# Side-chain swaps in a minibinder against an Oleiphilus tetratricopeptide repeat protein

The target is a tetratricopeptide repeat protein from unclassified Oleiphilus.

Target sequence: MTQQVKTPSDIGAQPRQISAVSTKKVSPEDAPRMQAVEQAMQEADYDTASQLAGDLLKTYPNNAPLHINLGVIDLKLQRYDDALTHFNRGCELDPSNIHCPLFKGEALLALARYEDAETEYLRALALDDTSLYAHYGLGVIYDLYLMKYDLAEDHYQAFIDGADEETNAEDVKRVKIWKRLLKRKAS

Starting binder sequence: MTLSEFLASIPKEEIKTYKEAPEDIRKKFLELMEKSGGLPLSSPMIAAVFDKQIESSEELQEELAK

Predicted complex (target, then binder):
Amino acid sequence: MTQQVKTPSDIGAQPRQISAVSTKKVSPEDAPRMQAVEQAMQEADYDTASQLAGDLLKTYPNNAPLHINLGVIDLKLQRYDDALTHFNRGCELDPSNIHCPLFKGEALLALARYEDAETEYLRALALDDTSLYAHYGLGVIYDLYLMKYDLAEDHYQAFIDGADEETNAEDVKRVKIWKRLLKRKAS
Amino acid sequence: MTLSEFLASIPKEEIKTYKEAPEDIRKKFLELMEKSGGLPLSSPMIAAVFDKQIESSEELQEELAK
């Protein structure tokens, strides 16, 4: 007679499911191996995560979550070209992943491809125009790298308007100063 | 020590970017960013934020003095 263990109290976002259009189903033997990749990532053991995920990719070359995880692992290992390649593939395999533009934007920023990163962050805003991360990133990119100060001001203001003052107080304070300094540059 | 005070202490004539910063400076910056409780930033964005903070550090000190 088996007594049910209490259900977890945090029913949060579910793991991204494999696209049914183009993917091999993950076998029962390999499901724990997929979880082991995520566990190693949570432990910041990115070398182990990379090896495990690379092995699984041989069996599941069209698994979108696996490509996204490899992209994140490669970012952490500073393998930025590889990260972008995996993000591109994972996002092609699962077009519904609304975080894809942010993943790509980060890899592109690391590669100093600022106009390409701009495009991806703008795409993120097309999916969610309240994305604080996208506004913050665009503000900095326009201010530091593209020298488009009117656009930097707009995105800094959008960050200030959307930020929770209790949880983002230091970020808001800094961005207000950065925004004020733009007026000296634009003149 | 605040993030702003730490950044103001950095000799910006010698250290202008995150990539050029000594490891102890980068480590301290990351600790202070995490302690400040802001947006979770990836490594590429952290470097960009560092570079912006260094660029603006003198003006930040002036604003804090007001």

Every structure and binding outcome described here comes from computation rather than experiment.

## Trial 1. L41E

Modelled with the target, the L41E variant seems a weaker binder than the parent sequence, meaning the best design so far. Binder loop residue L41 rests against target Y136, whereas the variant cannot be placed reliably. A charged carboxylate is probably a poor substitute for a hydrocarbon beside this aromatic ring. L41 stays.

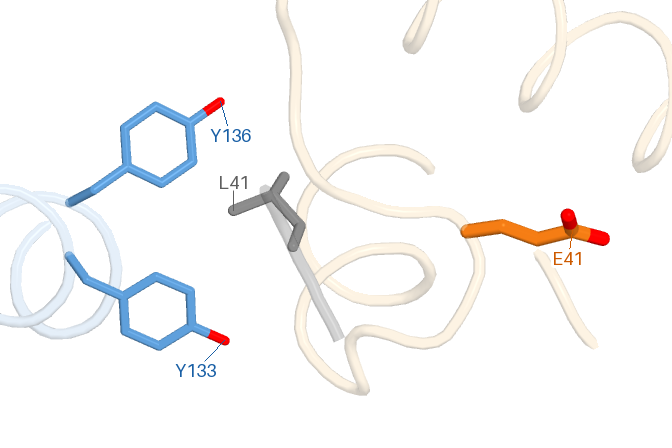
L41E is overlaid on the parent pose near target Y133 and Y136, with the old side chain gray, the new one orange and target residues blue. Dashes in these pictures mark polar contacts in a single prediction; the text goes by what most predictions agree on, which may be fewer bonds.

## Trial 2. E55W

The E55W variant is predicted to engage the target less strongly than the parent sequence. In binder helix 3, E55 forms a salt bridge with target K185 while lying near the like-charged D143. Tryptophan yields no dependable pose, possibly because it removes the bridge, adds bulk, or both. E55 stays.

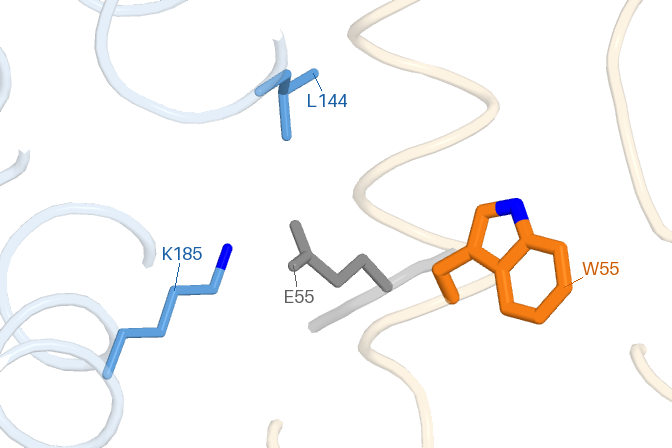
E55W is shown with target L144 and K185.

## Trial 3. P44G

For P44G, computed affinity is about that of the parent sequence. P44, early in helix 3, lies against target L109 and A110, which glycine only grazes. Binder S43 gains a hydrogen bond to the backbone of target L75, perhaps offsetting the lost packing. The swap is not adopted.

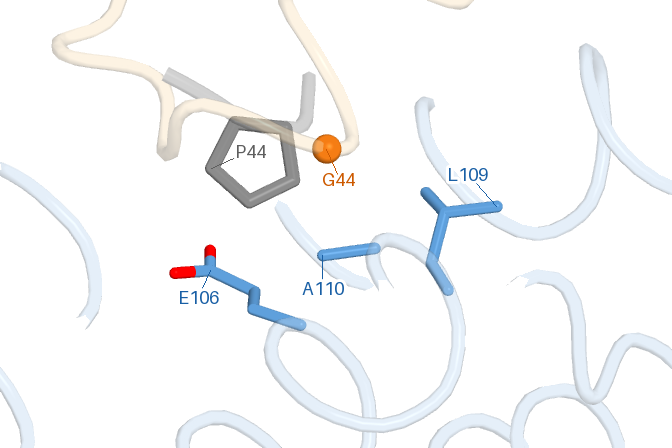
P44G is shown with target E106, L109 and A110.

## Trial 4. E55P

With E55P, the modelled interaction suffers severely. No reliable complex emerges. Proline cannot pair with target K185 and lacks the amide hydrogen needed mid-helix, so it may also distort the binder's main contact helix. The swap is discarded.

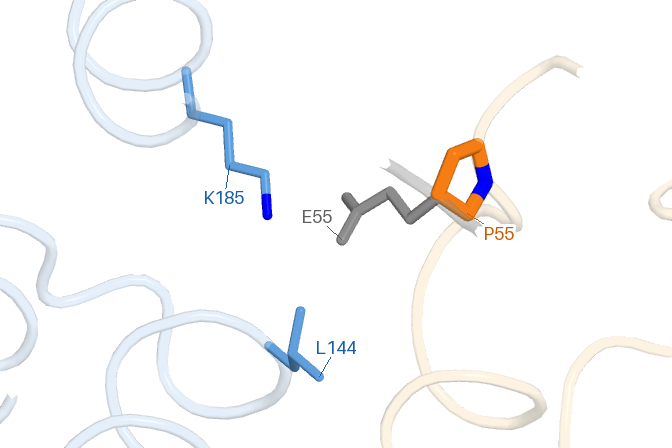
E55P is shown with target L144 and K185.

## Trial 5. Q53M

The prediction for Q53M is a probable gain in affinity. Q53 in helix 3 contacts target R174 and W178, and methionine retains only R174. Elsewhere, binder A48 now meets target Y145, and binder E59 packs against target R184. A flexible nonpolar chain may suit the aliphatic stem of R174 and let the helix settle more closely. This variant becomes the parent sequence.

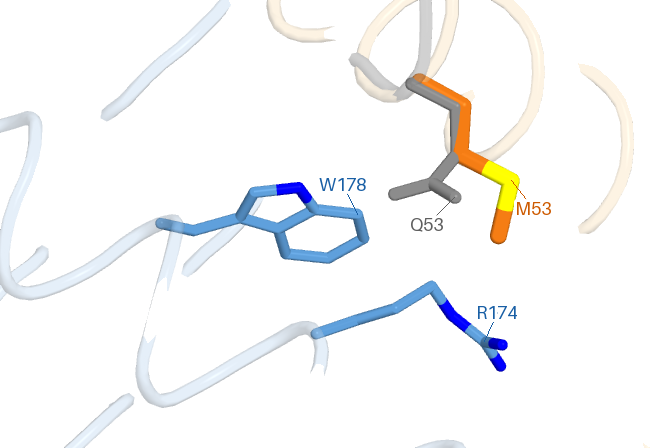
Q53M is shown with target R174 and W178.

## Trial 6. A48D

A48D seems to hurt predicted binding badly. The methyl group of A48, in helix 3, sits against target Y145, and with aspartate the binding pose becomes uncertain. Burying a charge in this largely nonpolar spot is probably costly. A48 stays.

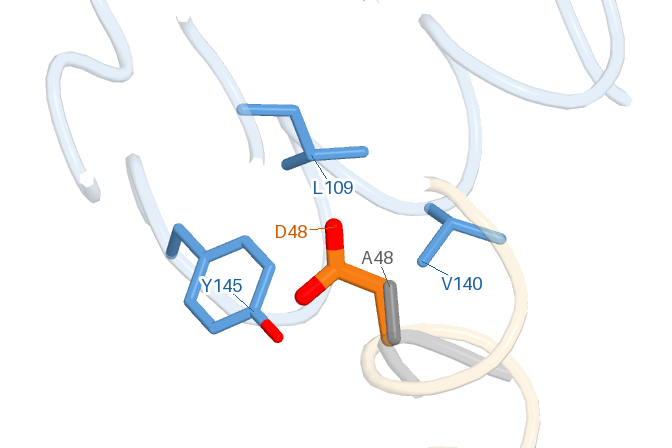
A48D is overlaid on the parent pose near target L109, V140 and Y145.

## Trial 7. A48G

In the modelled complex, A48G appears to give a weaker binder. Glycine merely brushes target V140, L144 and Y145, and binder E59 stops packing against target R184. The alanine methyl likely fills a small space while also favoring the helix. The swap is dropped.

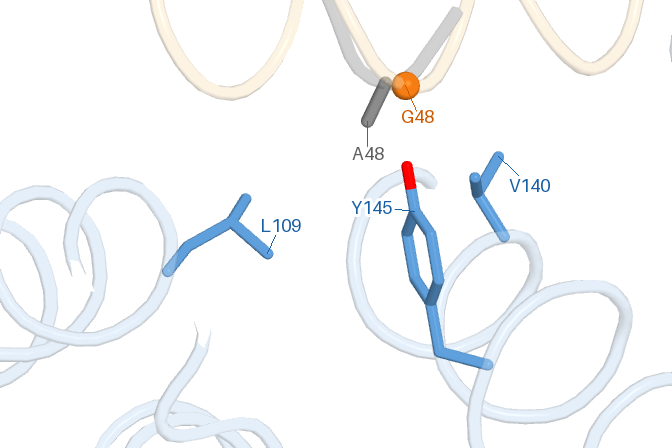
A48G is shown with target L109, V140 and Y145.

## Trial 8. E55R

The E55R variant is expected to hold the target less tightly than the parent sequence. Arginine gives up the bridge to target K185, instead lying against target L144 and hydrogen bonding to its backbone. Binder M53 gains contact with target W178, and binder E62 replaces E59 as the salt-bridge partner of target R184. However, binder L39 loses contact with target L132, and binder S56 loses its hydrogen bond to W178. These losses apparently outweigh both the new contacts and any relief of repulsion from target D143. E55 stays.

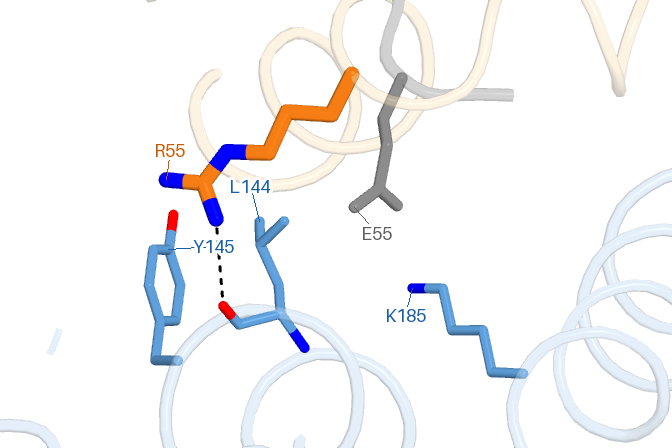
E55R is shown with target L144, Y145 and K185.

## Trial 9. E55I

With E55I, computed affinity declines from that of the parent sequence. Isoleucine cannot pair with target K185 and scarcely reaches L144. Binder V49 gains contact with target W178, but binder K52 no longer packs against target D143. All four replacements of E55 remove its negative charge, suggesting that the K185 bridge is worth keeping. The swap is set aside.

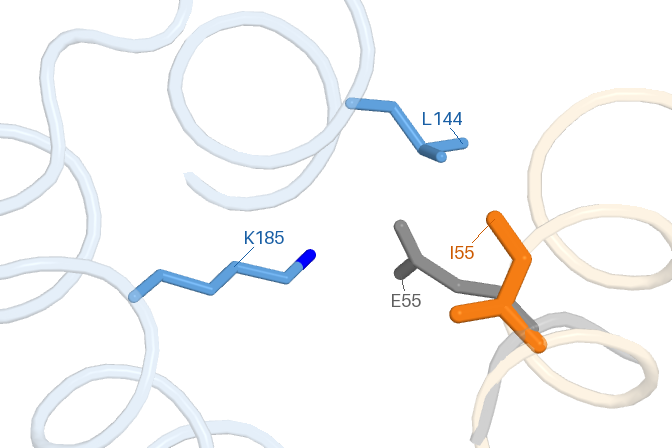
E55I is shown with target L144 and K185.

## Trial 10. S42Y

The predicted interaction benefits from S42Y. Binder loop residue S42 hydrogen bonds through its side chain to target E106 and Y133. Tyrosine trades those bonds for broader packing across target F103, E106 and Y133, while keeping a backbone hydrogen bond to Y133. Binder M45 adds a backbone hydrogen bond to E106, although packing lapses between binder S36 and target E170 and between binder E59 and target R184. The ring plausibly covers surface that serine is too small to reach. S42Y joins Q53M in the parent sequence.

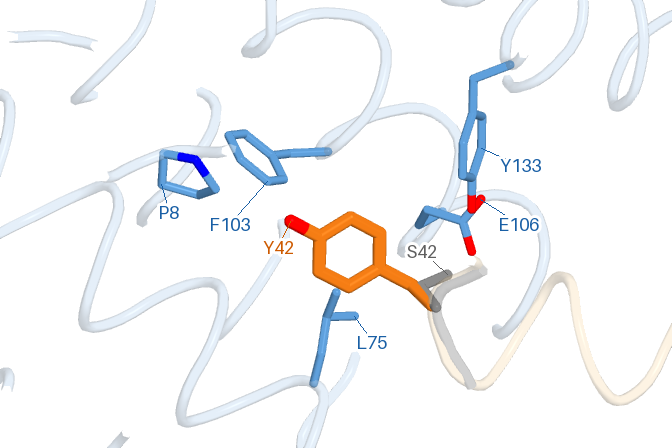
S42Y is shown with target P8, L75, F103, E106 and Y133.

## Trial 11. P44I

The prediction for P44I is a probable large loss in affinity. Proline contacts target E106, L109 and A110. Isoleucine keeps only E106, through packing and a backbone hydrogen bond, and the binder shifts position. Binder D51 and K52 gain packing against target Y145 and V140, respectively, but binder Y42 leaves target F103 and E106, and binder L39 leaves target L132. Since glycine is tolerated in the starting background, branched bulk is a likelier cause than the absence of proline. P44 stays.

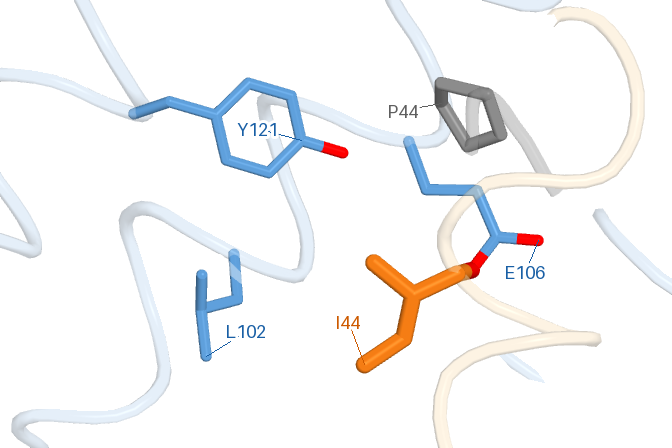
P44I is shown near target L102, E106 and Y121, with the parent binder overlaid on the variant's pose.

## Trial 12. L41F

L41F seems to do great harm to modelled binding. Leucine nestles against target Y133 and Y136, while phenylalanine leaves the pose unresolved. Taken with L41E, this suggests that the site selects for size and shape as well as nonpolar character. L41 is retained.

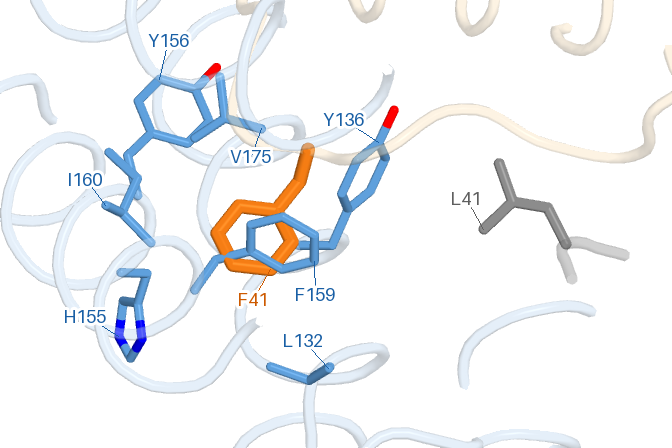
L41F is overlaid on the parent pose among target residues including L132, Y136, Y156 and F159.

## Trial 13. S43L

Modelled with the target, the S43L variant seems a stronger binder. S43, at the start of helix 3, has no persistent partner, whereas leucine reaches target Q78. Its binder neighbors also gain contacts, Y42 with target K76 and P44 with target Y80. The larger side chain probably extends this edge of the interface. S43L enters the parent sequence.

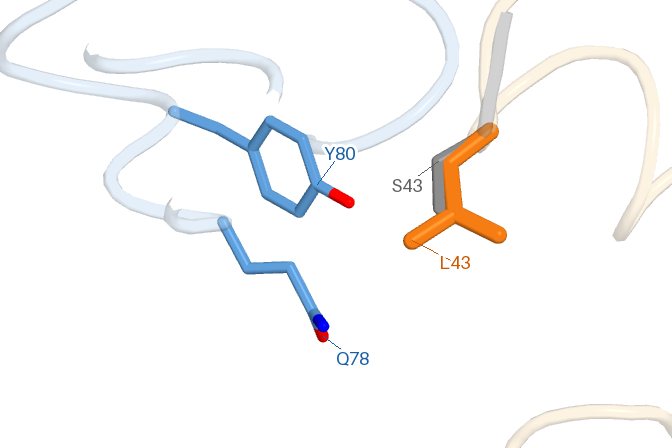
S43L is shown with target Q78 and Y80.

## Trial 14. P40S

The P40S variant is predicted to engage the target far less strongly than the parent sequence. Binder P40 only skims target Y133, yet serine gives no trustworthy pose, so direct contacts do not explain the result. Proline may hold the loop in a shape that presents binder L39, L41 and Y42. P40 stays.

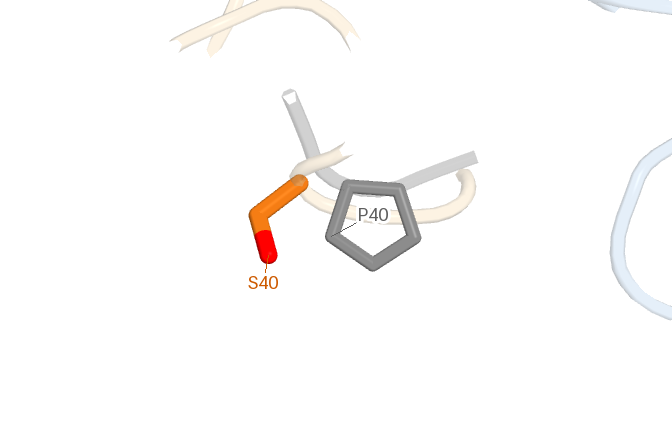
P40S is shown with no target residue close enough to draw.

## Trial 15. E14K

For E14K, computed affinity shows no real departure from the parent sequence. Neither side chain makes lasting contact with the target from this binder loop, which may be why reversing the charge matters little. The swap is not carried forward.

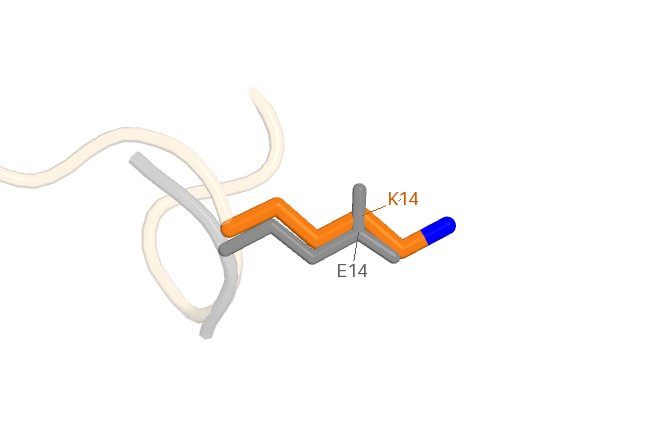
E14K is shown with no target residue within drawing range.

## Trial 16. A48E

With A48E, the modelled interaction suffers greatly. Alanine fits against target Y145, but the glutamate variant has no well-defined pose. As with aspartate, added charge and bulk probably conflict with a tight, nonpolar site. A48 is retained.

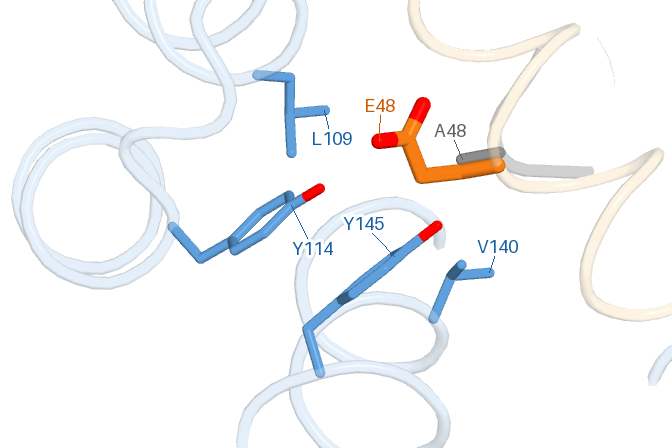
A48E is shown with target L109, Y114, V140 and Y145.

## Final design

The best design carries S42Y, S43L and Q53M. It is predicted to bind far better than the starting binder, and its interface is modelled with confidence.

Final binder sequence: MTLSEFLASIPKEEIKTYKEAPEDIRKKFLELMEKSGGLPLYLPMIAAVFDKMIESSEELQEELAK

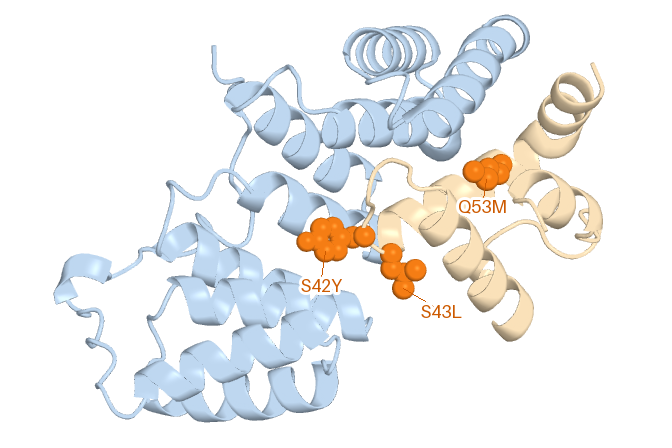
The final complex is shown with the target pale blue, the binder pale orange and the S42Y, S43L and Q53M side chains as orange spheres.

## What the target wants from a binder

The predictions favor an interface carried by helix 3 and the loop before it. In the binder loop, they favor proline at 40, leucine at 41 against target Y133 and Y136, and tyrosine at 42 across target L75, K76, F103, E106 and Y133. Along the helix, they favor leucine at 43 beside target Q78, a compact residue at 44, alanine at 48 against target Y145, methionine at 53 against target R174, and glutamate at 55 paired with target K185.

Other modelled contacts are untested by swaps. Binder L39, M45, V49 and L60 supply nonpolar packing, and binder D51 and S56 hydrogen bond to target Y145 and W178. Binder K52, E59 and E63 form salt bridges with target D143, R184 and R180, respectively.

The predictions argue against serine at binder position 40, glutamate or phenylalanine at 41, isoleucine at 44, an acidic residue or glycine at 48, and giving up the acid at 55, especially for proline. Overall, they favor adding nonpolar surface where neutral polar residues leave room, while preserving the close-fitting positions and the K185 salt bridge.